A phenylalanine, next to last in the target chain, stood out at this site: a large aromatic ring near the end of a strand. The target was a peptidase propeptide and YPEB domain-containing protein from Pseudobutyrivibrio, possibly just one domain of it, and the binder was a nanobody. All structures and outcomes here were computed, and none was measured.

The target: MKNNFASTFTSFNSLFANMVNRITEEKALRIVLSNLGYSEEEIQYSSVRGTTGEKVYDVKVIADGEAYYYTIDMTTGKCSLKNIVFA

The starting nanobody: QVQLQESGGGLVQAGDSLRLSCAASGRTSGISVMGWFRQAPGKEREFVAASSRVNLYADSVKGRFTISRNNAKNTVYLQMNSLKPEDTAVYYCVAAERRRSGAVTPPEAYDYWGQGTQVTVSS

Modelled complex:
């Protein structure tokens, strides 16, 4: 008979480790602002979106009449610019 | 009006590097973004890179190509490393005015186009 405690404990530990190792939305935004060279006071709008099933945050920043679209790896913080849109 | 002049194209071997240059002249004060497109025979124009406050690259060239600008000279450069036969194309310098709206990746975003410079990468 399989040990249900060991299986449940392993699943819980994996979920907990993912939650603990995931960078915050606030840190994701700070990474993007650092990449752009903006302070928080210089931007007109920002949003950070991420779902449990995805591996990246989608980050949008509007400053100086331009919209910048990034993805940030939820675990590593790898910063990738995906698009620039003039407003 | 703005005129764009590319230079630096040529024939190279796979794995080689090339550096393209593009100088803008004329009424350049309104230019907010400069960049590069390419067109291989029988294919549509493809976004390569754009430079504004930050640099945007097509996924196919990211990590191999580097765009840079010298704003004092109104010149944009494309450093192309680790060239592949798939990079063979005519490379066009492009520029857009600040008043433009929309994304920077479609070719319709750009007001000004150079004549193009041929890059050929043999295997």
């Amino acid at each position: 008979m399989k040990n249900n405690f060991a299986s449940t404990f392993t699943s819980f530990n994996s979920l907990f480790a993912n939650m603990v190792n995931r960078i915050t939305e606030e840190k994701a935004l700070r990474i993007v602002l650092s990449n752009l060279g903006y302070s928080e006071e210089e931007i007109q709008y920002s949003s950070v979106r991420g779902t449990t099933g995805e591996k990246v945050y989608d980050v949008k920043v509007i400053a100086d009449g331009e919209a910048y679209y990034y993805t940030i790896d939820m675990t590593t913080g790898k910063c990738s610019l995906k698009n620039i849109v003039f407003a | 009006q703005v005129q764009l002049q590319e230079s630096g194209g040529g024939l190279v071997q796979a794995g080689d590097s090339l550096r393209l240059s593009c100088a803008a002249s004329g009424r350049t004060s309104g230019i907010s973004v400069m960049g590069w497109f390419r067109q291989a025979p029988g294919k549509e124009r493809e976004f390569v890179a754009a430079s504004s406050r930050v640099n945007l690259y097509a996924d196919s060239v990211k990590g191999r190509f580097t765009i840079s600008r010298n704003n004092a000279k109104n010149t944009v450069y494309l450093q192309m490393n680790s060239l592949k036969p798939e990079d063979t194309a005519v490379y066009y310098c492009v520029a857009a005015e600040r008043r433009r709206s929309g994304a920077v990746t479609p070719p319709e975003a750009y007001d000004y186009w150079g004549q193009g410079t041929q890059v050929t990468v043999s295997s």

Numbering ran sequentially along each chain, without an antibody scheme. At the start, the nanobody's CDR3 paired its backbone with target I84 and that phenylalanine, F86, while CDR2 lay against the target surface around L36 and L81. Each variant was made from the best design so far, the incumbent, and compared with it.

## Position 98

R98K, in CDR3, left predicted affinity about the same. Neither arginine nor lysine made a lasting contact with the target, and both carry a positive charge. The starting design remained the incumbent.

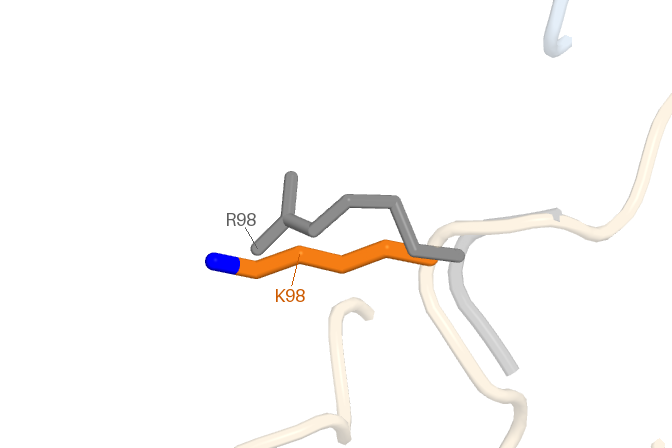
R98K, with no target residue close enough to draw; close-ups show old side chains in gray, new ones in orange and target residues in blue. Dashes in these pictures mark polar contacts in a single prediction; some don't hold up in repeat predictions, and the text doesn't count them.

## Position 104

V104M, also in CDR3, gave a poorer predicted binder and was dropped. The valine had hydrogen-bonded to target I84, backbone to backbone, while resting against I84 and F86. With methionine, the complex could not be modelled confidently. Branched side chains favor strand geometry, which a long, flexible one may have supported less well.

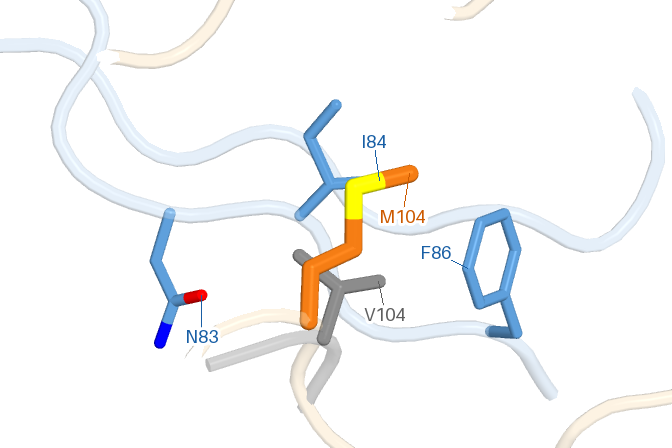
V104M beside target N83, I84 and F86.

## Position 102

G102Y, in the same loop, was expected to reduce affinity and was set aside. The glycine had shared a backbone hydrogen bond with target F86, whereas the variant had no reliable placement. Glycine permits close approaches and unusual backbone angles, and tyrosine perhaps allowed neither.

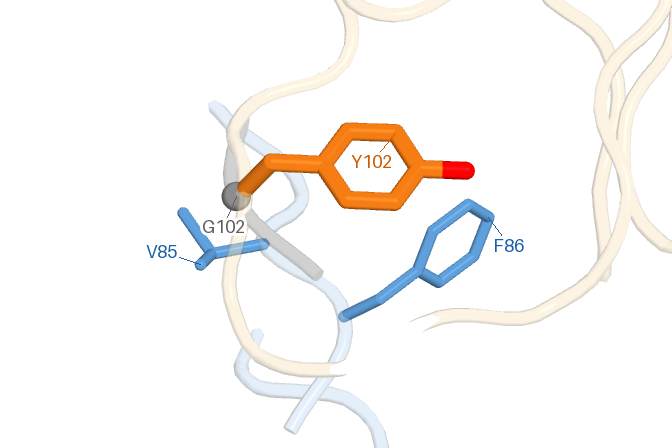
G102Y beside target V85 and F86.

## Positions 55 and 56

Together, N55R and L56H in CDR2 made a far poorer predicted binder, and the incumbent stayed. The asparagine had only grazed target L81, but the leucine had lain across L81, K82 and N83. The new arrangement was uncertain. Losing that nonpolar cover, or adding positive charge near target K82, could have been responsible.

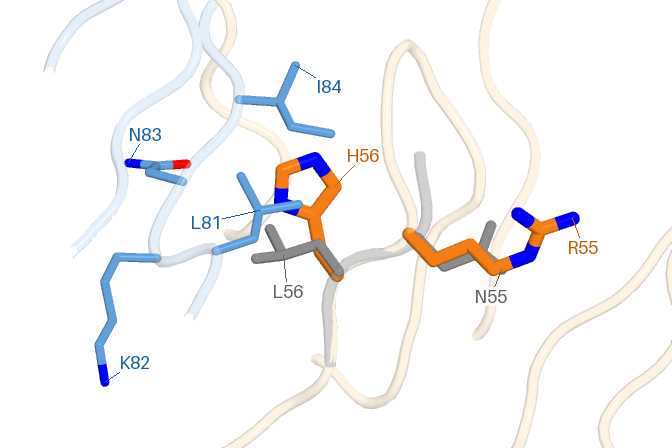
N55R and L56H, overlaid on the earlier pose, with target L81, K82, N83 and I84.

## Positions 54, 97, 103 and 105

Affinity was expected to fall with V54K in CDR2 plus E97P, A103G and T105V in CDR3, so none was kept. The original CDR3 residues had only brushed the target, while V54 had nestled against target L36, Y68 and L81. No dependable pose emerged. A charge on that hydrophobic patch was one suspect among several.

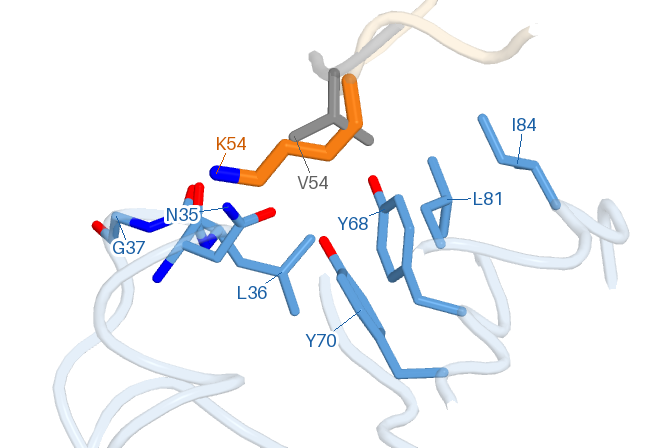
V54K, overlaid on the earlier pose, with target residues including L36, Y68 and L81.

## Position 104 again

V104E produced a poorer predicted binder and was discarded. Valine's contacts with target I84 and F86 gave way to an uncertain placement. Glutamate probably suited those nonpolar neighbors badly, since burying its charge would mean shedding water with nothing to compensate.

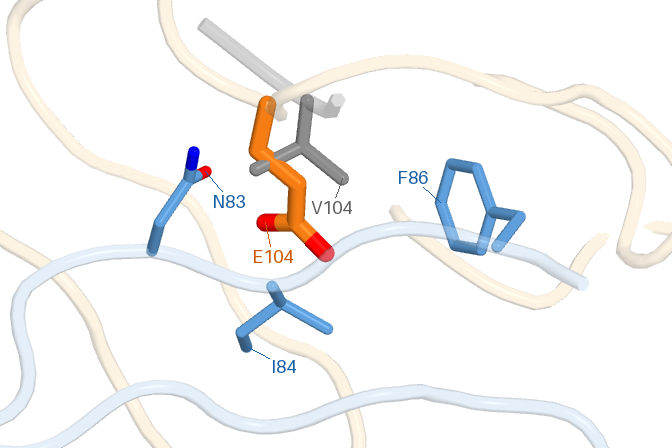
V104E beside target N83, I84 and F86.

## Positions 33, 54 and 102

V33I in CDR1, with V54E and G102V, was expected to reduce affinity, leaving the incumbent in place. V33 had leaned on target F86, V54 had covered the hydrophobic patch, and G102 had bonded to the strand. The variant's contacts could not be trusted. Either charge at 54 had now accompanied a predicted loss, though never alone.

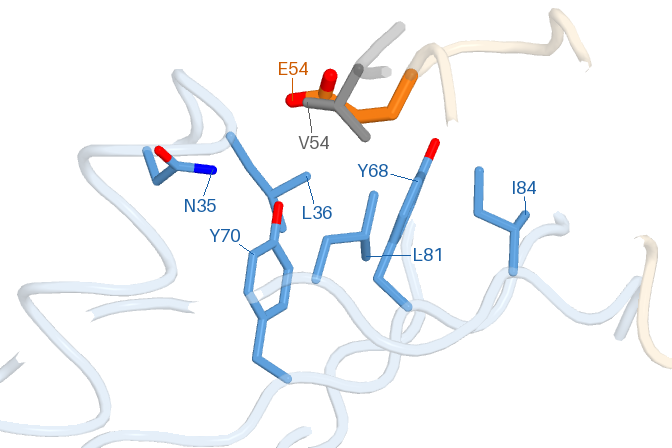
V54E with target residues including L36, Y68 and L81.

## Positions 32, 53, 103 and 104

S32W in CDR1, R53M in CDR2, and A103M and V104W in CDR3 gave a much poorer predicted binder, which was rejected. R53 had hydrogen-bonded to target Y38 and the backbone of L36 and G37, something methionine's side chain cannot reproduce. The other mutations added bulk along the target strand. Without a convincing pose, these possible causes stayed entangled.

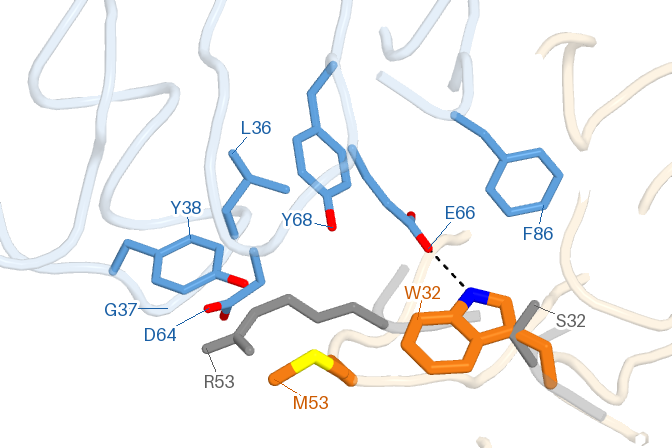
R53M and S32W with target residues including L36, Y38, E66 and F86.

## Position 109

A109V, in CDR3, was expected to enhance affinity and became the incumbent. Alanine had made no consistent contact, but valine reached target F86. As the only mutation, it earned the credit, most likely by adding nonpolar surface against the ring.

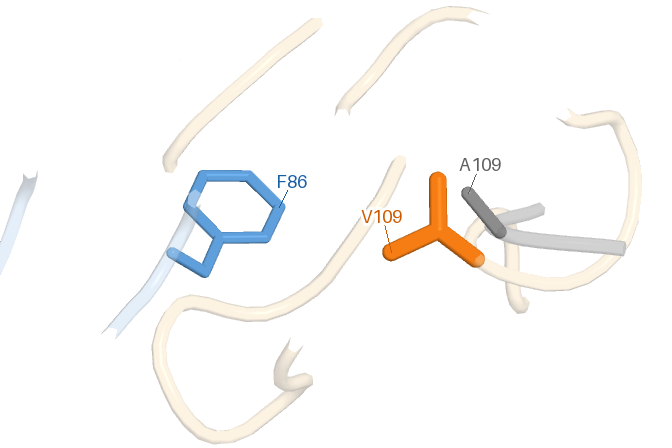
A109V beside target F86.

## Positions 53, 55 and 100

A far poorer predicted binder came from R53K and N55R in CDR2 with R100K in CDR3, and it went no further. R53 had held the target's L36 to Y38 stretch, and R100 had rested on F86. The variant's placement was doubtful. Lysine keeps arginine's charge but lacks its flat, hydrogen-bonding end, which may have mattered; N55R was also a repeat suspect.

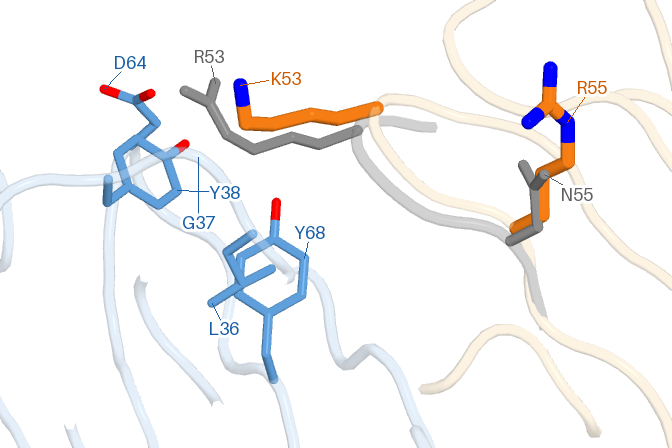
R53K and N55R with target L36, G37, Y38, D64 and Y68.

## Positions 32, 101 and 104

S32H in CDR1, with S101G and V104I in CDR3, yielded a better predicted binder, the next incumbent. Where both serines had made only glancing contacts, H32 hydrogen-bonded to target E66 and pressed on F86, and G101 bonded to the F86 backbone. I104 preserved valine's contacts, consistent with a preference for branched, nonpolar residues. Nanobody S52 also gained a bond to E66, and R99 reached F86. No single mutation could be credited.

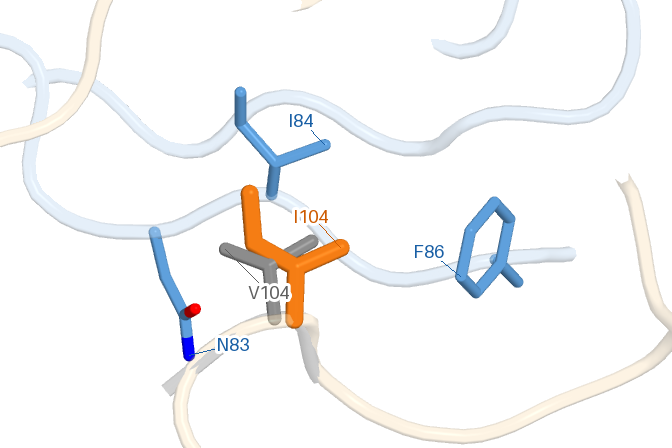
V104I beside target N83, I84 and F86.

## Positions 32, 55, 104 and 107

The reversions H32S and I104V, joined by N55I in CDR2 and P107S in CDR3, were expected to reduce affinity sharply and were abandoned. Histidine's hold on target E66 was removed, and no pose was trustworthy. Yet earlier incumbents had tolerated S32 and V104, while N55 and P107 had little or no contact, so contacts alone did not explain the size of the drop.

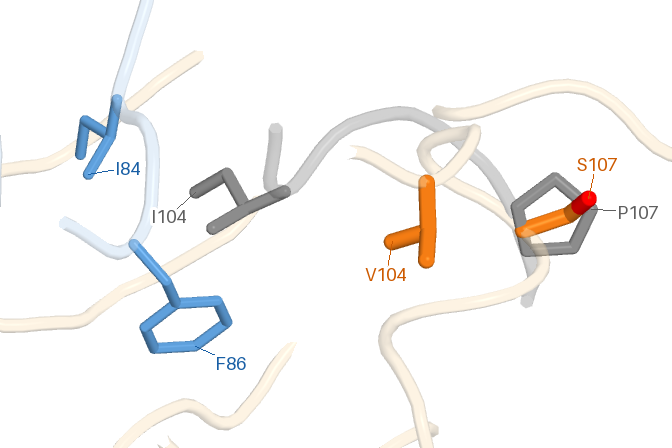
I104V and P107S, overlaid on the earlier pose, with target I84 and F86.

## Positions 53 and 98

R53N in CDR2 with R98L in CDR3 made a far poorer predicted binder, and the incumbent held. R53 had gripped target L36, G37 and Y38 and formed a salt bridge with D64. The shorter asparagine bonded instead to E66, Y68 and the D64 backbone. L98 traded arginine's bond to that backbone for contact with F86. Nanobody V54 lost target L81, although nanobody D59 paired with target K82. The new contacts apparently could not replace the old anchors.

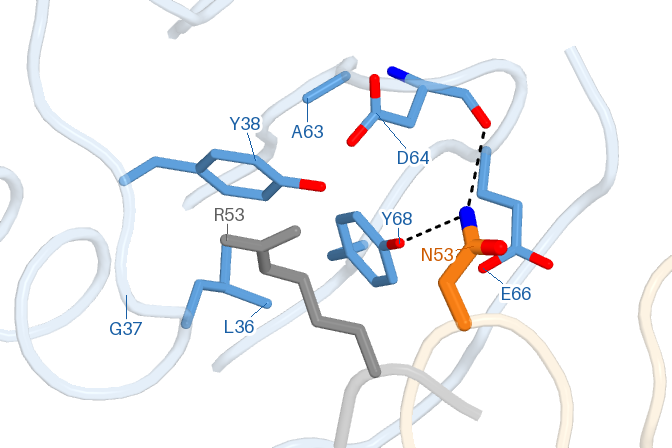
R53N with target residues including L36, Y38, D64, E66 and Y68.

## Positions 98 and 101

R98K and G101R, both in CDR3, were expected to enhance affinity and were carried forward. K98 kept the bond to the target D64 backbone and added contact with G65 and F86. R101 gave up glycine's backbone bond but rested on target A87. Nanobody A96 replaced R99 against F86. R98K had been neutral in the starting design, so the gain may have come from R101 or from the changed surroundings.

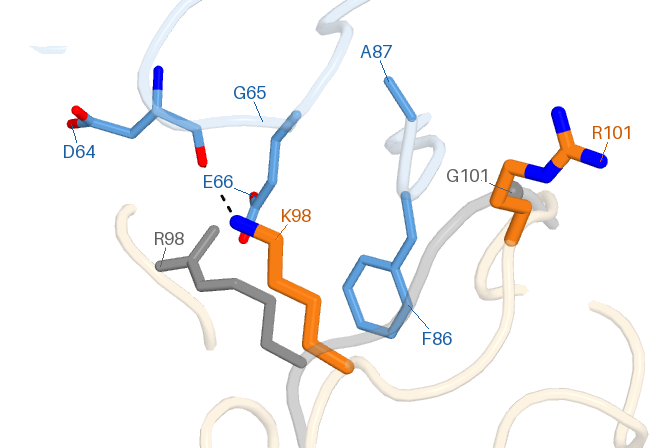
R98K and G101R with target D64, G65, E66, F86 and A87.

## Positions 55, 100 and 109

With N55T in CDR2 and R100Q and V109P in CDR3, the nanobody was a much poorer predicted binder, so the incumbent stood. N55 and R100 had been marginal contacts, while V109 had sat against target F86. The variant's pose was unresolved. Proline may have distorted the loop, but every variant replacing N55 had fared this badly, hinting at a structural role for it.

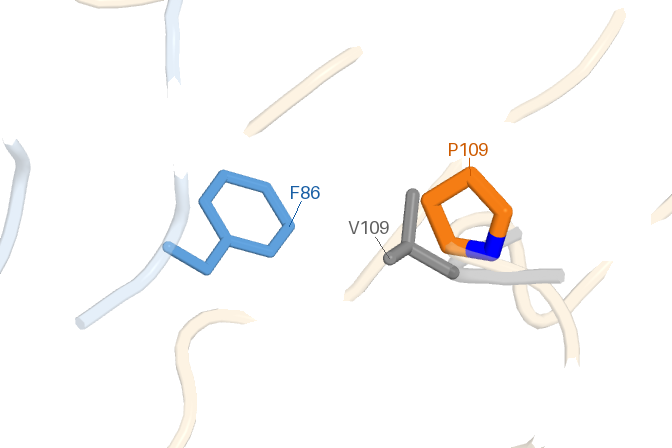
V109P, overlaid on the earlier pose, with target F86.

## Positions 32, 52, 103 and 106

H32I in CDR1, S52L in CDR2, and A103S and P106N in CDR3 gave a better predicted binder and took over as incumbent. Positions 32 and 52 lost their hydrogen bonds to target E66, but I32 stayed against F86 and L52 covered E66 and I84. S103 turned a slight touch into a hydrogen bond with target N83, while 106 still had no stable contact.

Nanobody R99 now formed a salt bridge with E66 and returned to F86, as A96 left the ring and the bonds from R53 to G37 and K98 to D64 disappeared. Plausibly, nonpolar contact grew while E66 found a charged partner, though no mutation was tested alone.

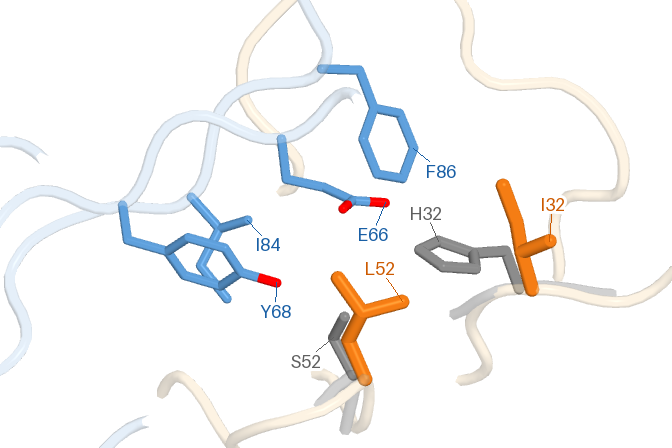
S52L and H32I with target E66, Y68, I84 and F86.

## The design and the site

That variant was the overall best, a far better predicted binder than the start, with a confidently modelled interface. It carried S32I, S52L, R98K, S101R, A103S, V104I, P106N and A109V.

The final nanobody: QVQLQESGGGLVQAGDSLRLSCAASGRTSGIIVMGWFRQAPGKEREFVAASLRVNLYADSVKGRFTISRNNAKNTVYLQMNSLKPEDTAVYYCVAAEKRRRGSITNPEVYDYWGQGTQVTVSS

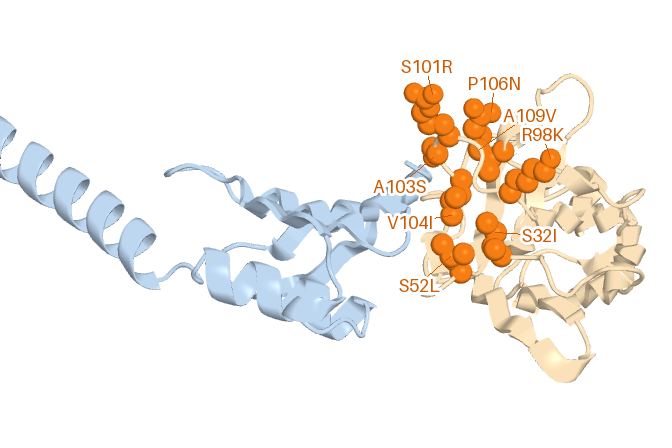
The final complex, target in pale blue and nanobody in pale orange, with side chains that differ from the start as orange spheres.

The predictions favored surrounding target F86 with modest nonpolar side chains, here the nanobody's I32, V33, I104 and V109. They favored backbone pairing with the target strand through glycine at 102 and valine or isoleucine at 104, with S103 bonding to target N83. In CDR2, nonpolar L52, V54 and L56 covered the surface around target I84, L36, Y68 and L81. Nanobody R53 anchored target L36, Y38 and D64, while R99 met E66.

The clearest things to avoid, by these predictions, were methionine or glutamate at 104 and tyrosine at 102. Charge at 54, proline at 109 and replacement of R53, N55 or L56 also looked unfavorable, though that evidence came only from combined mutations.